Side-chain replacements in a minibinder against an Aerococcus DUF1492 domain

The binder covers a surface of the Aerococcus DUF1492 domain-containing protein that is formed by helices, their adjoining loops and both ends of the chain. Nonpolar patches lie here beside charged, mostly acidic, side chains. All structures and outcomes below are computed predictions, not laboratory measurements.

Target sequence: MFYIPPIDEEKTAKKADSILSDYDRLRRLSGYQGRLVANYRYTPEKHVKNAGNYSEDLIEIREEAKAKVLEIENAIDLVEPELGKILEKKYIKHFKNTDIYREYYYSESTFYRFLKKAQIQFAEAFKGGELLCFKNETDRITWN

Starting binder, 63 residues: DIDEVRRALFYAMYRYASEEDREAIIKELKRISRLYKDGKITRAEYARAMRRILERLLRAAAS

The binder has three helices. Helix 1 supplies most of the contacts, helix 2 lies against target L78 and P81, and helix 3 reaches target E80 and F2. Each design makes one replacement in the current lead, which at first is the starting binder.

1. R7E in binder helix 1, compared with the current lead, produces far looser predicted binding. The arginine packs against target I4, I7 and E124 and forms salt bridges with E9 and E124. With glutamate, no reliable binding arrangement emerges. The likely cause is repulsion from placing a negative charge beside these acidic residues, and the replacement is dropped.

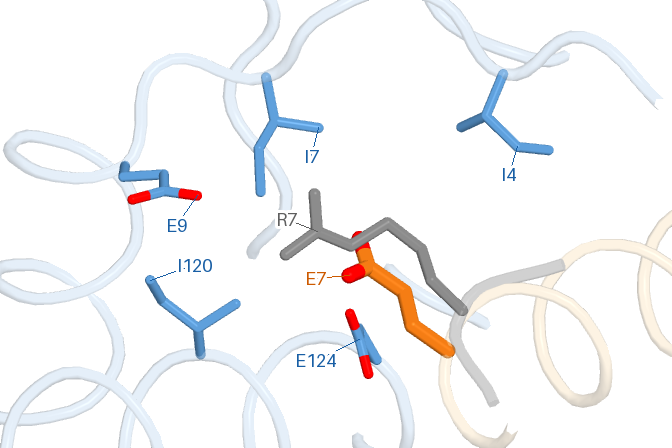
R7E, overlaid on the earlier design's pose near target I4, I7, E9 and E124, with the old side chain gray, the new one orange and target residues blue. The close-ups each come from a single predicted structure, whose polar contacts are dashed; the text counts only contacts that most of the models share.

2. Given Y16H in helix 1, the variant is expected to roughly equal the current lead in binding. The tyrosine only grazes target N144, and histidine makes no lasting contact. Elsewhere, binder K30 gains packing on target D77 while binder F10 loses it on E124. The tyrosine appears to contribute little here, and the lead stands.

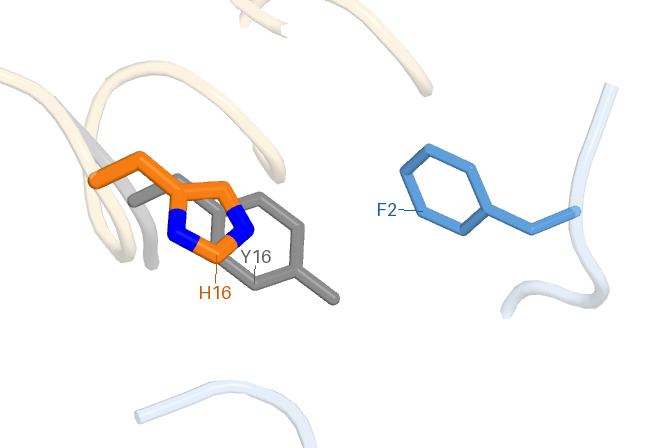
Y16H beside target F2.

3. Against the target, the R15I variant is predicted to perform on par with the current lead. This helix 1 arginine brushes target W143 and N144, whereas isoleucine packs against T142. Binder Y46 also gains contact with target P81, but binder R7 loses its salt bridge to E9 and F10 its packing on E124. Gains and losses may cancel, and R15 stays.

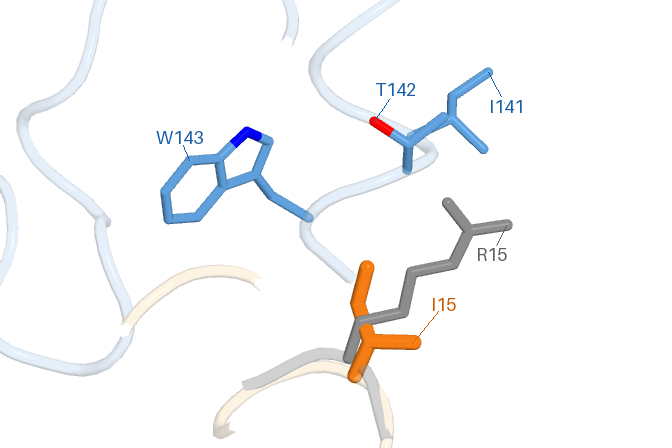
R15I with target I141, T142 and W143.

4. F10W in helix 1 gives modelled binding about equivalent to the current lead's. Tryptophan sits against the same target residues as phenylalanine: L78, E124 and A125. Binder Y14 adds a hydrogen bond to the target G129 backbone, while binder R6 loses its E124 salt bridge and Y11 its I4 contact. The site seems to accept a larger aromatic ring without rewarding it, so F10 is retained.

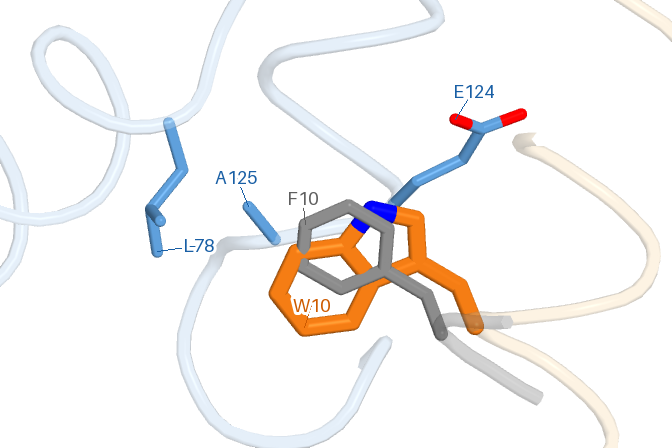
F10W against target L78, E124 and A125.

5. With A8S in helix 1, binding is expected to match the current lead's. Alanine lightly touches target F2 and I4; serine rests against F2, and binder Y11 picks up a hydrogen bond to the target T142 backbone. A small polar group seems tolerable beside this nonpolar patch, but the replacement is not adopted.

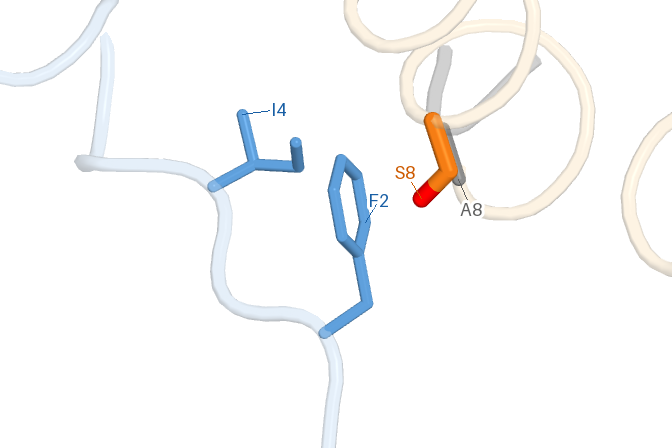
A8S near target F2 and I4.

6. The R7A variant is computed to perform about as well as the current lead. Alanine gives up the salt bridges to target E9 and E124 and only skims I4, E124 and W143, while binder Y11 loses contact with I4. The bridges therefore appear dispensable, which supports the inference that R7E suffers from its added negative charge more than from the missing arginine. R7 remains.

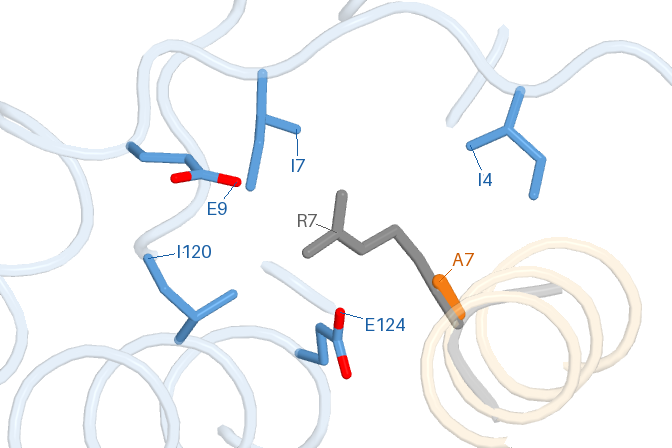
R7A with target I4, I7, E9 and E124.

7. L58M in helix 3 leaves predicted binding essentially where the current lead has it. Leucine and methionine both lie against target F2, although binder F10 loses its packing on E124 in the variant. Either nonpolar chain appears able to cover the aromatic ring, and the lead is unchanged.

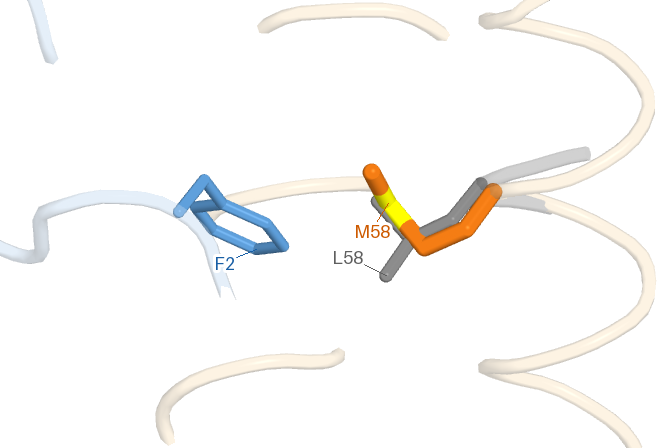
L58M against target F2.

8. Given K30I in helix 2, the variant is expected to bind much as the current lead does. Lysine hydrogen-bonds to target N74 and packs on L78; isoleucine keeps only the packing. The hydrogen bond seems to add little, perhaps because water can satisfy both polar groups equally well. K30 is kept.

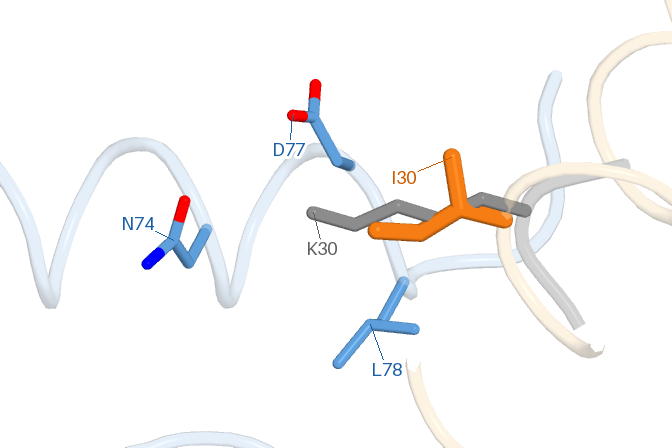
K30I with target N74, D77 and L78.

9. Against the target, the R22D variant is predicted to stay level with the current lead. The helix 2 arginine scarcely reaches target N144, and aspartate has no persistent partner. Binder R7 gains packing on target W143, and binder R6 loses its E124 salt bridge. Charge reversal is probably tolerated because this position is peripheral. It is not carried forward.

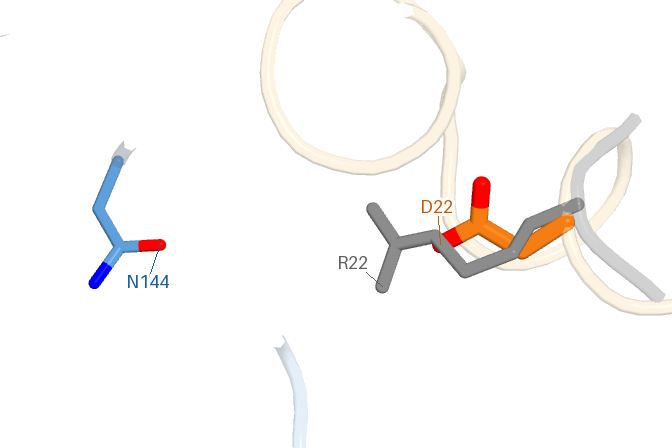
R22D near target N144.

10. L29W in helix 2 produces computed binding similar to the current lead's. Leucine grazes target L78, but the larger tryptophan finds no stable contact. Binder R7 trades its E9 salt bridge for packing on target W143, binder Y11 bonds to the T142 backbone, and K30 meets D77. These shifts bring no evident net benefit, and L29 stays.

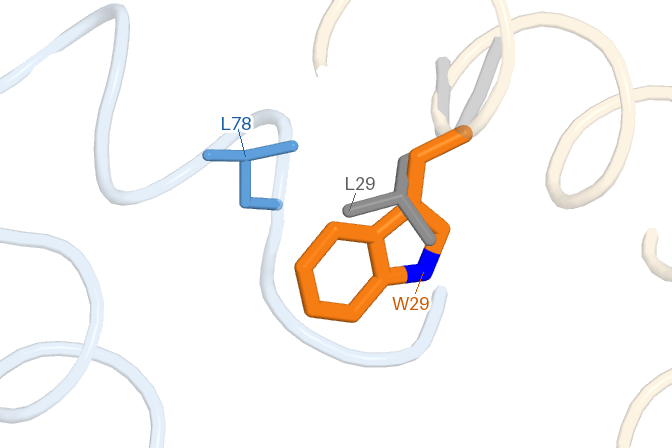
L29W near target L78.

11. With S33A in helix 2, the variant is expected to equal the current lead, more or less, in binding. Serine lies just within reach of target D77, V79 and P81, and alanine only of P81. Both side chains appear too short to engage this surface firmly, so removing the hydroxyl matters little. The lead stands.

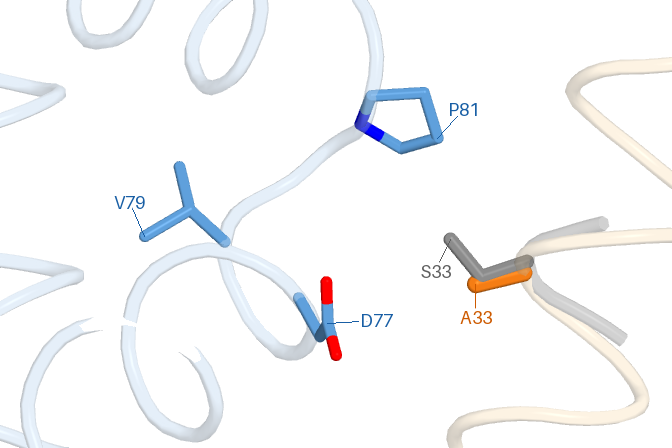
S33A with target D77, V79 and P81.

12. The A17Q variant is modelled as performing comparably to the current lead. In the loop after helix 1, the alanine backbone hydrogen-bonds to target N144. That bond disappears with glutamine, which makes no regular contact, and binder R6 loses its E124 salt bridge. A bond to the target's last residue, which may be mobile, seems expendable. A17 is retained.

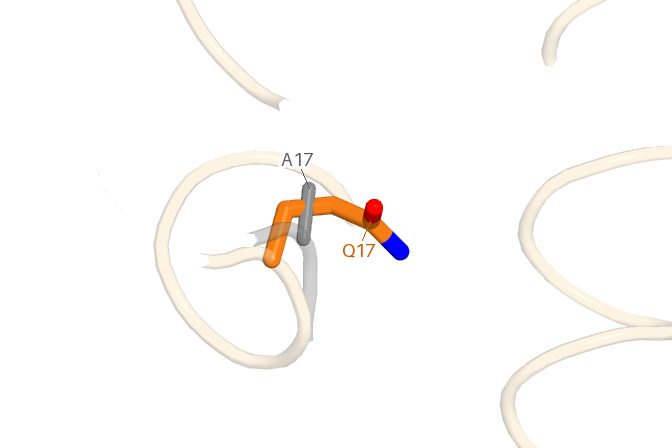
Close-up of A17Q, with no target residue near enough to be drawn.

13. Y11M in helix 1, compared with the current lead, produces tighter predicted binding. Tyrosine packs against target F2, I4, P5, I141 and W143. Methionine keeps F2, I4 and W143, gives up P5 and I141, and reaches F134. A flexible nonpolar chain plausibly fits among these hydrophobic residues better than a rigid ring bearing a hydroxyl. This design becomes the current lead.

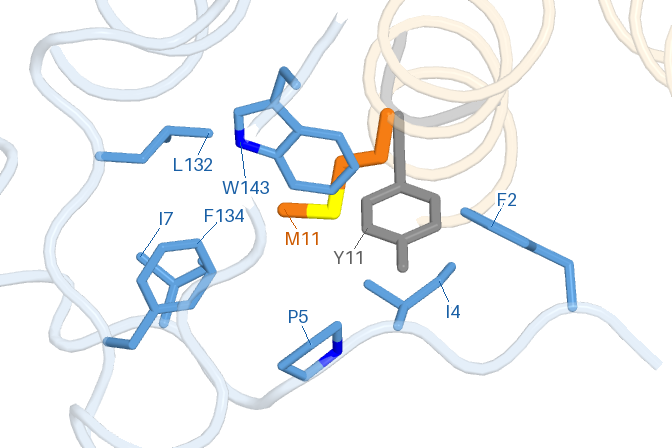
Y11M among target F2, I4, P5, F134 and W143.

14. Given F10L, the variant is expected to fall far short of the current lead, which now carries M11. Leucine keeps target E124 and A125 but no longer reaches L78. Binder R7 also loses target I7 and E9, and binder A8 loses I4. New contacts from binder I2, D3 and R15 to target E80, Q121 and T142, respectively, do not compensate. Since tryptophan was tolerated, the site probably needs an aromatic ring broad enough to span from L78 to A125. F10 stays.

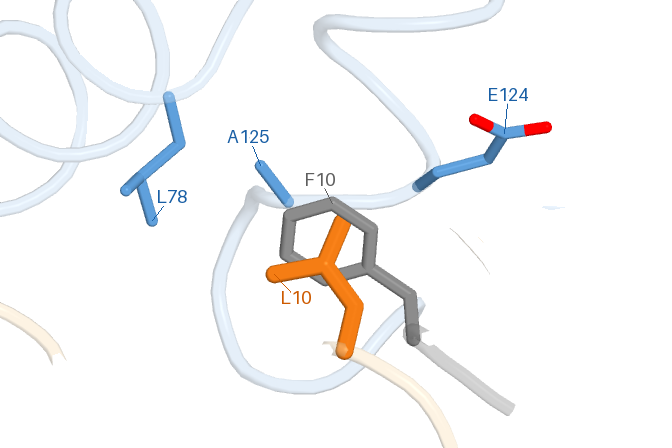
F10L with target L78, E124 and A125.

15. Against the target, the R22T variant is predicted to perform on par with the current lead. Neither arginine nor threonine holds a contact from this helix 2 position. As with R22D, the result suggests that the side chain lies outside the working interface, and the lead is unchanged.

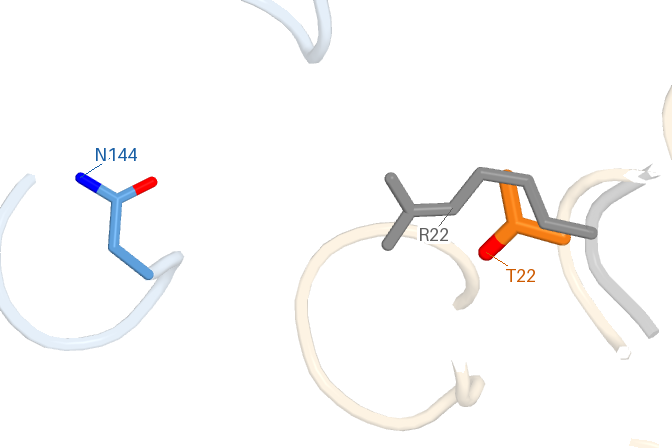
R22T near target N144.

16. Y14M in helix 1 yields modelled binding close to the current lead's. Tyrosine hydrogen-bonds to the backbone of target E124 and A125 and lies on G128 and G129. Methionine lacks these bonds and packs on G129 and W143. Binder M11 exchanges target F2 for P5 and a backbone hydrogen bond to W143, while binder D3 bonds to Q121 and R7 loses I4. The new contacts may offset those lost, and Y14 is kept.

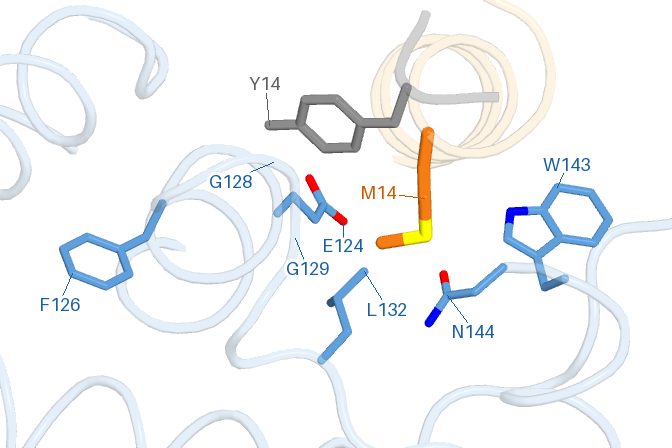
Y14M with target E124, G128, G129 and W143.

17. Given S33I in helix 2, the variant is expected to surpass the current lead in binding. Serine only brushes target P81, whereas isoleucine packs against both L78 and P81. Binder M11 also gains target P5, and Y14 loses its bond to the A125 backbone. Because alanine made no difference here, the gain probably comes from nonpolar bulk that bridges the gap to the target. This design, with M11 and I33, becomes the current lead.

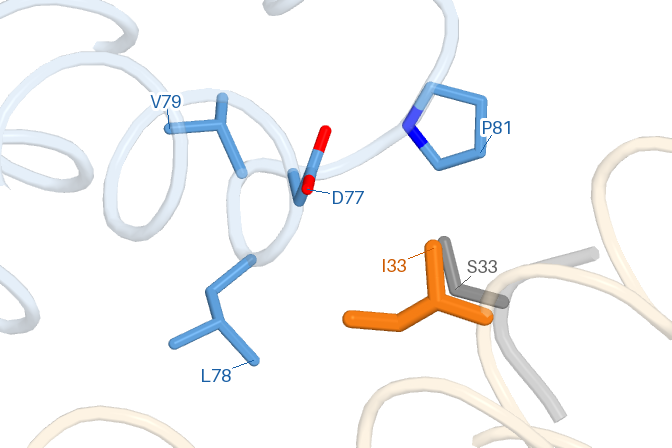
S33I with target D77, L78, V79 and P81.

18. The L58Q variant is computed to perform much like the current lead. Glutamine in helix 3 packs on target F2, as leucine does. Binder M11 adds target I7 and L132, R15 bonds to the T142 backbone, and R7 loses I4. Together with L58M, this suggests that a chain of similar size can cover F2 even with a polar tip. L58 remains.

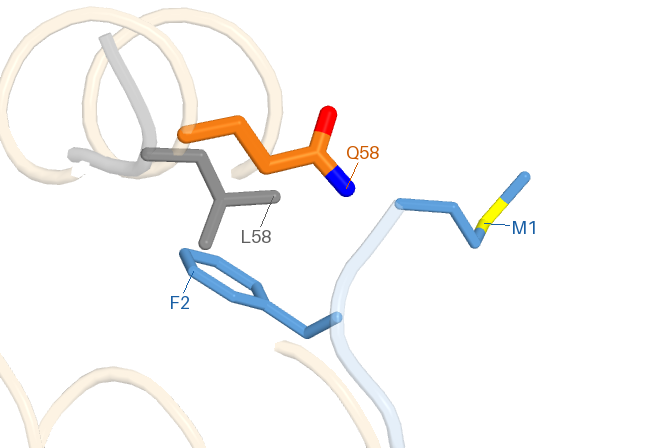
L58Q beside target M1 and F2.

19. Y46W in helix 3 produces predicted binding about equivalent to the current lead's. Tyrosine makes only glancing contact with target E80, while tryptophan packs against E80 and P81; binder M11, meanwhile, loses target P5. The contacts do not establish why the added packing brings no benefit, and the replacement is not adopted.

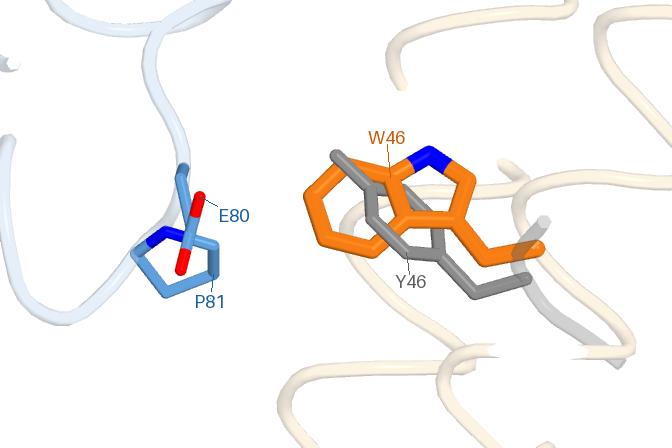
Y46W against target E80 and P81.

The best design overall is design 17, which carries Y11M and S33I. Its modelled interface is well defined, and its predicted binding is far better than the starting binder's.

Final binder sequence: DIDEVRRALFMAMYRYASEEDREAIIKELKRIIRLYKDGKITRAEYARAMRRILERLLRAAAS

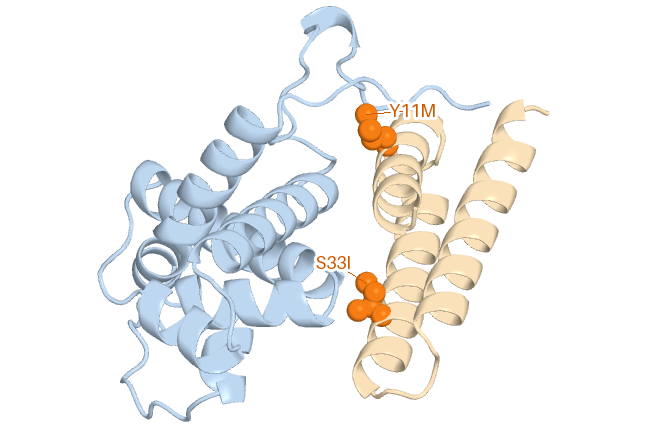
The final complex, with the target pale blue, the binder pale orange and the side chains that differ from the start shown as orange spheres.

The predictions favor well-fitted nonpolar side chains at binder positions 10, 11 and 33. Position 10 calls for an aromatic ring, phenylalanine or tryptophan, across target L78, E124 and A125. Position 11 does better with flexible methionine than with tyrosine, packing in the final model on target I4, P5 and F134. Position 33 benefits from the bulk of isoleucine against target L78 and P81, which serine and alanine do not supply.

Around this core, binder R6 pairs with target E124, D3 with K117 and R43 with E80, while I26 rests on L78 and Y36 and K37 on P81; none of these positions is tested. The polar contacts of binder R7, Y14, A17 and K30 can each be given up with little predicted cost, and positions 22 and 58 accept varied chemistry. Extra bulk at 29 or 46 brings no computed gain. What the predictions most clearly advise against is shrinking position 10 to leucine, or placing a negative charge at position 7, beside target E9 and E124.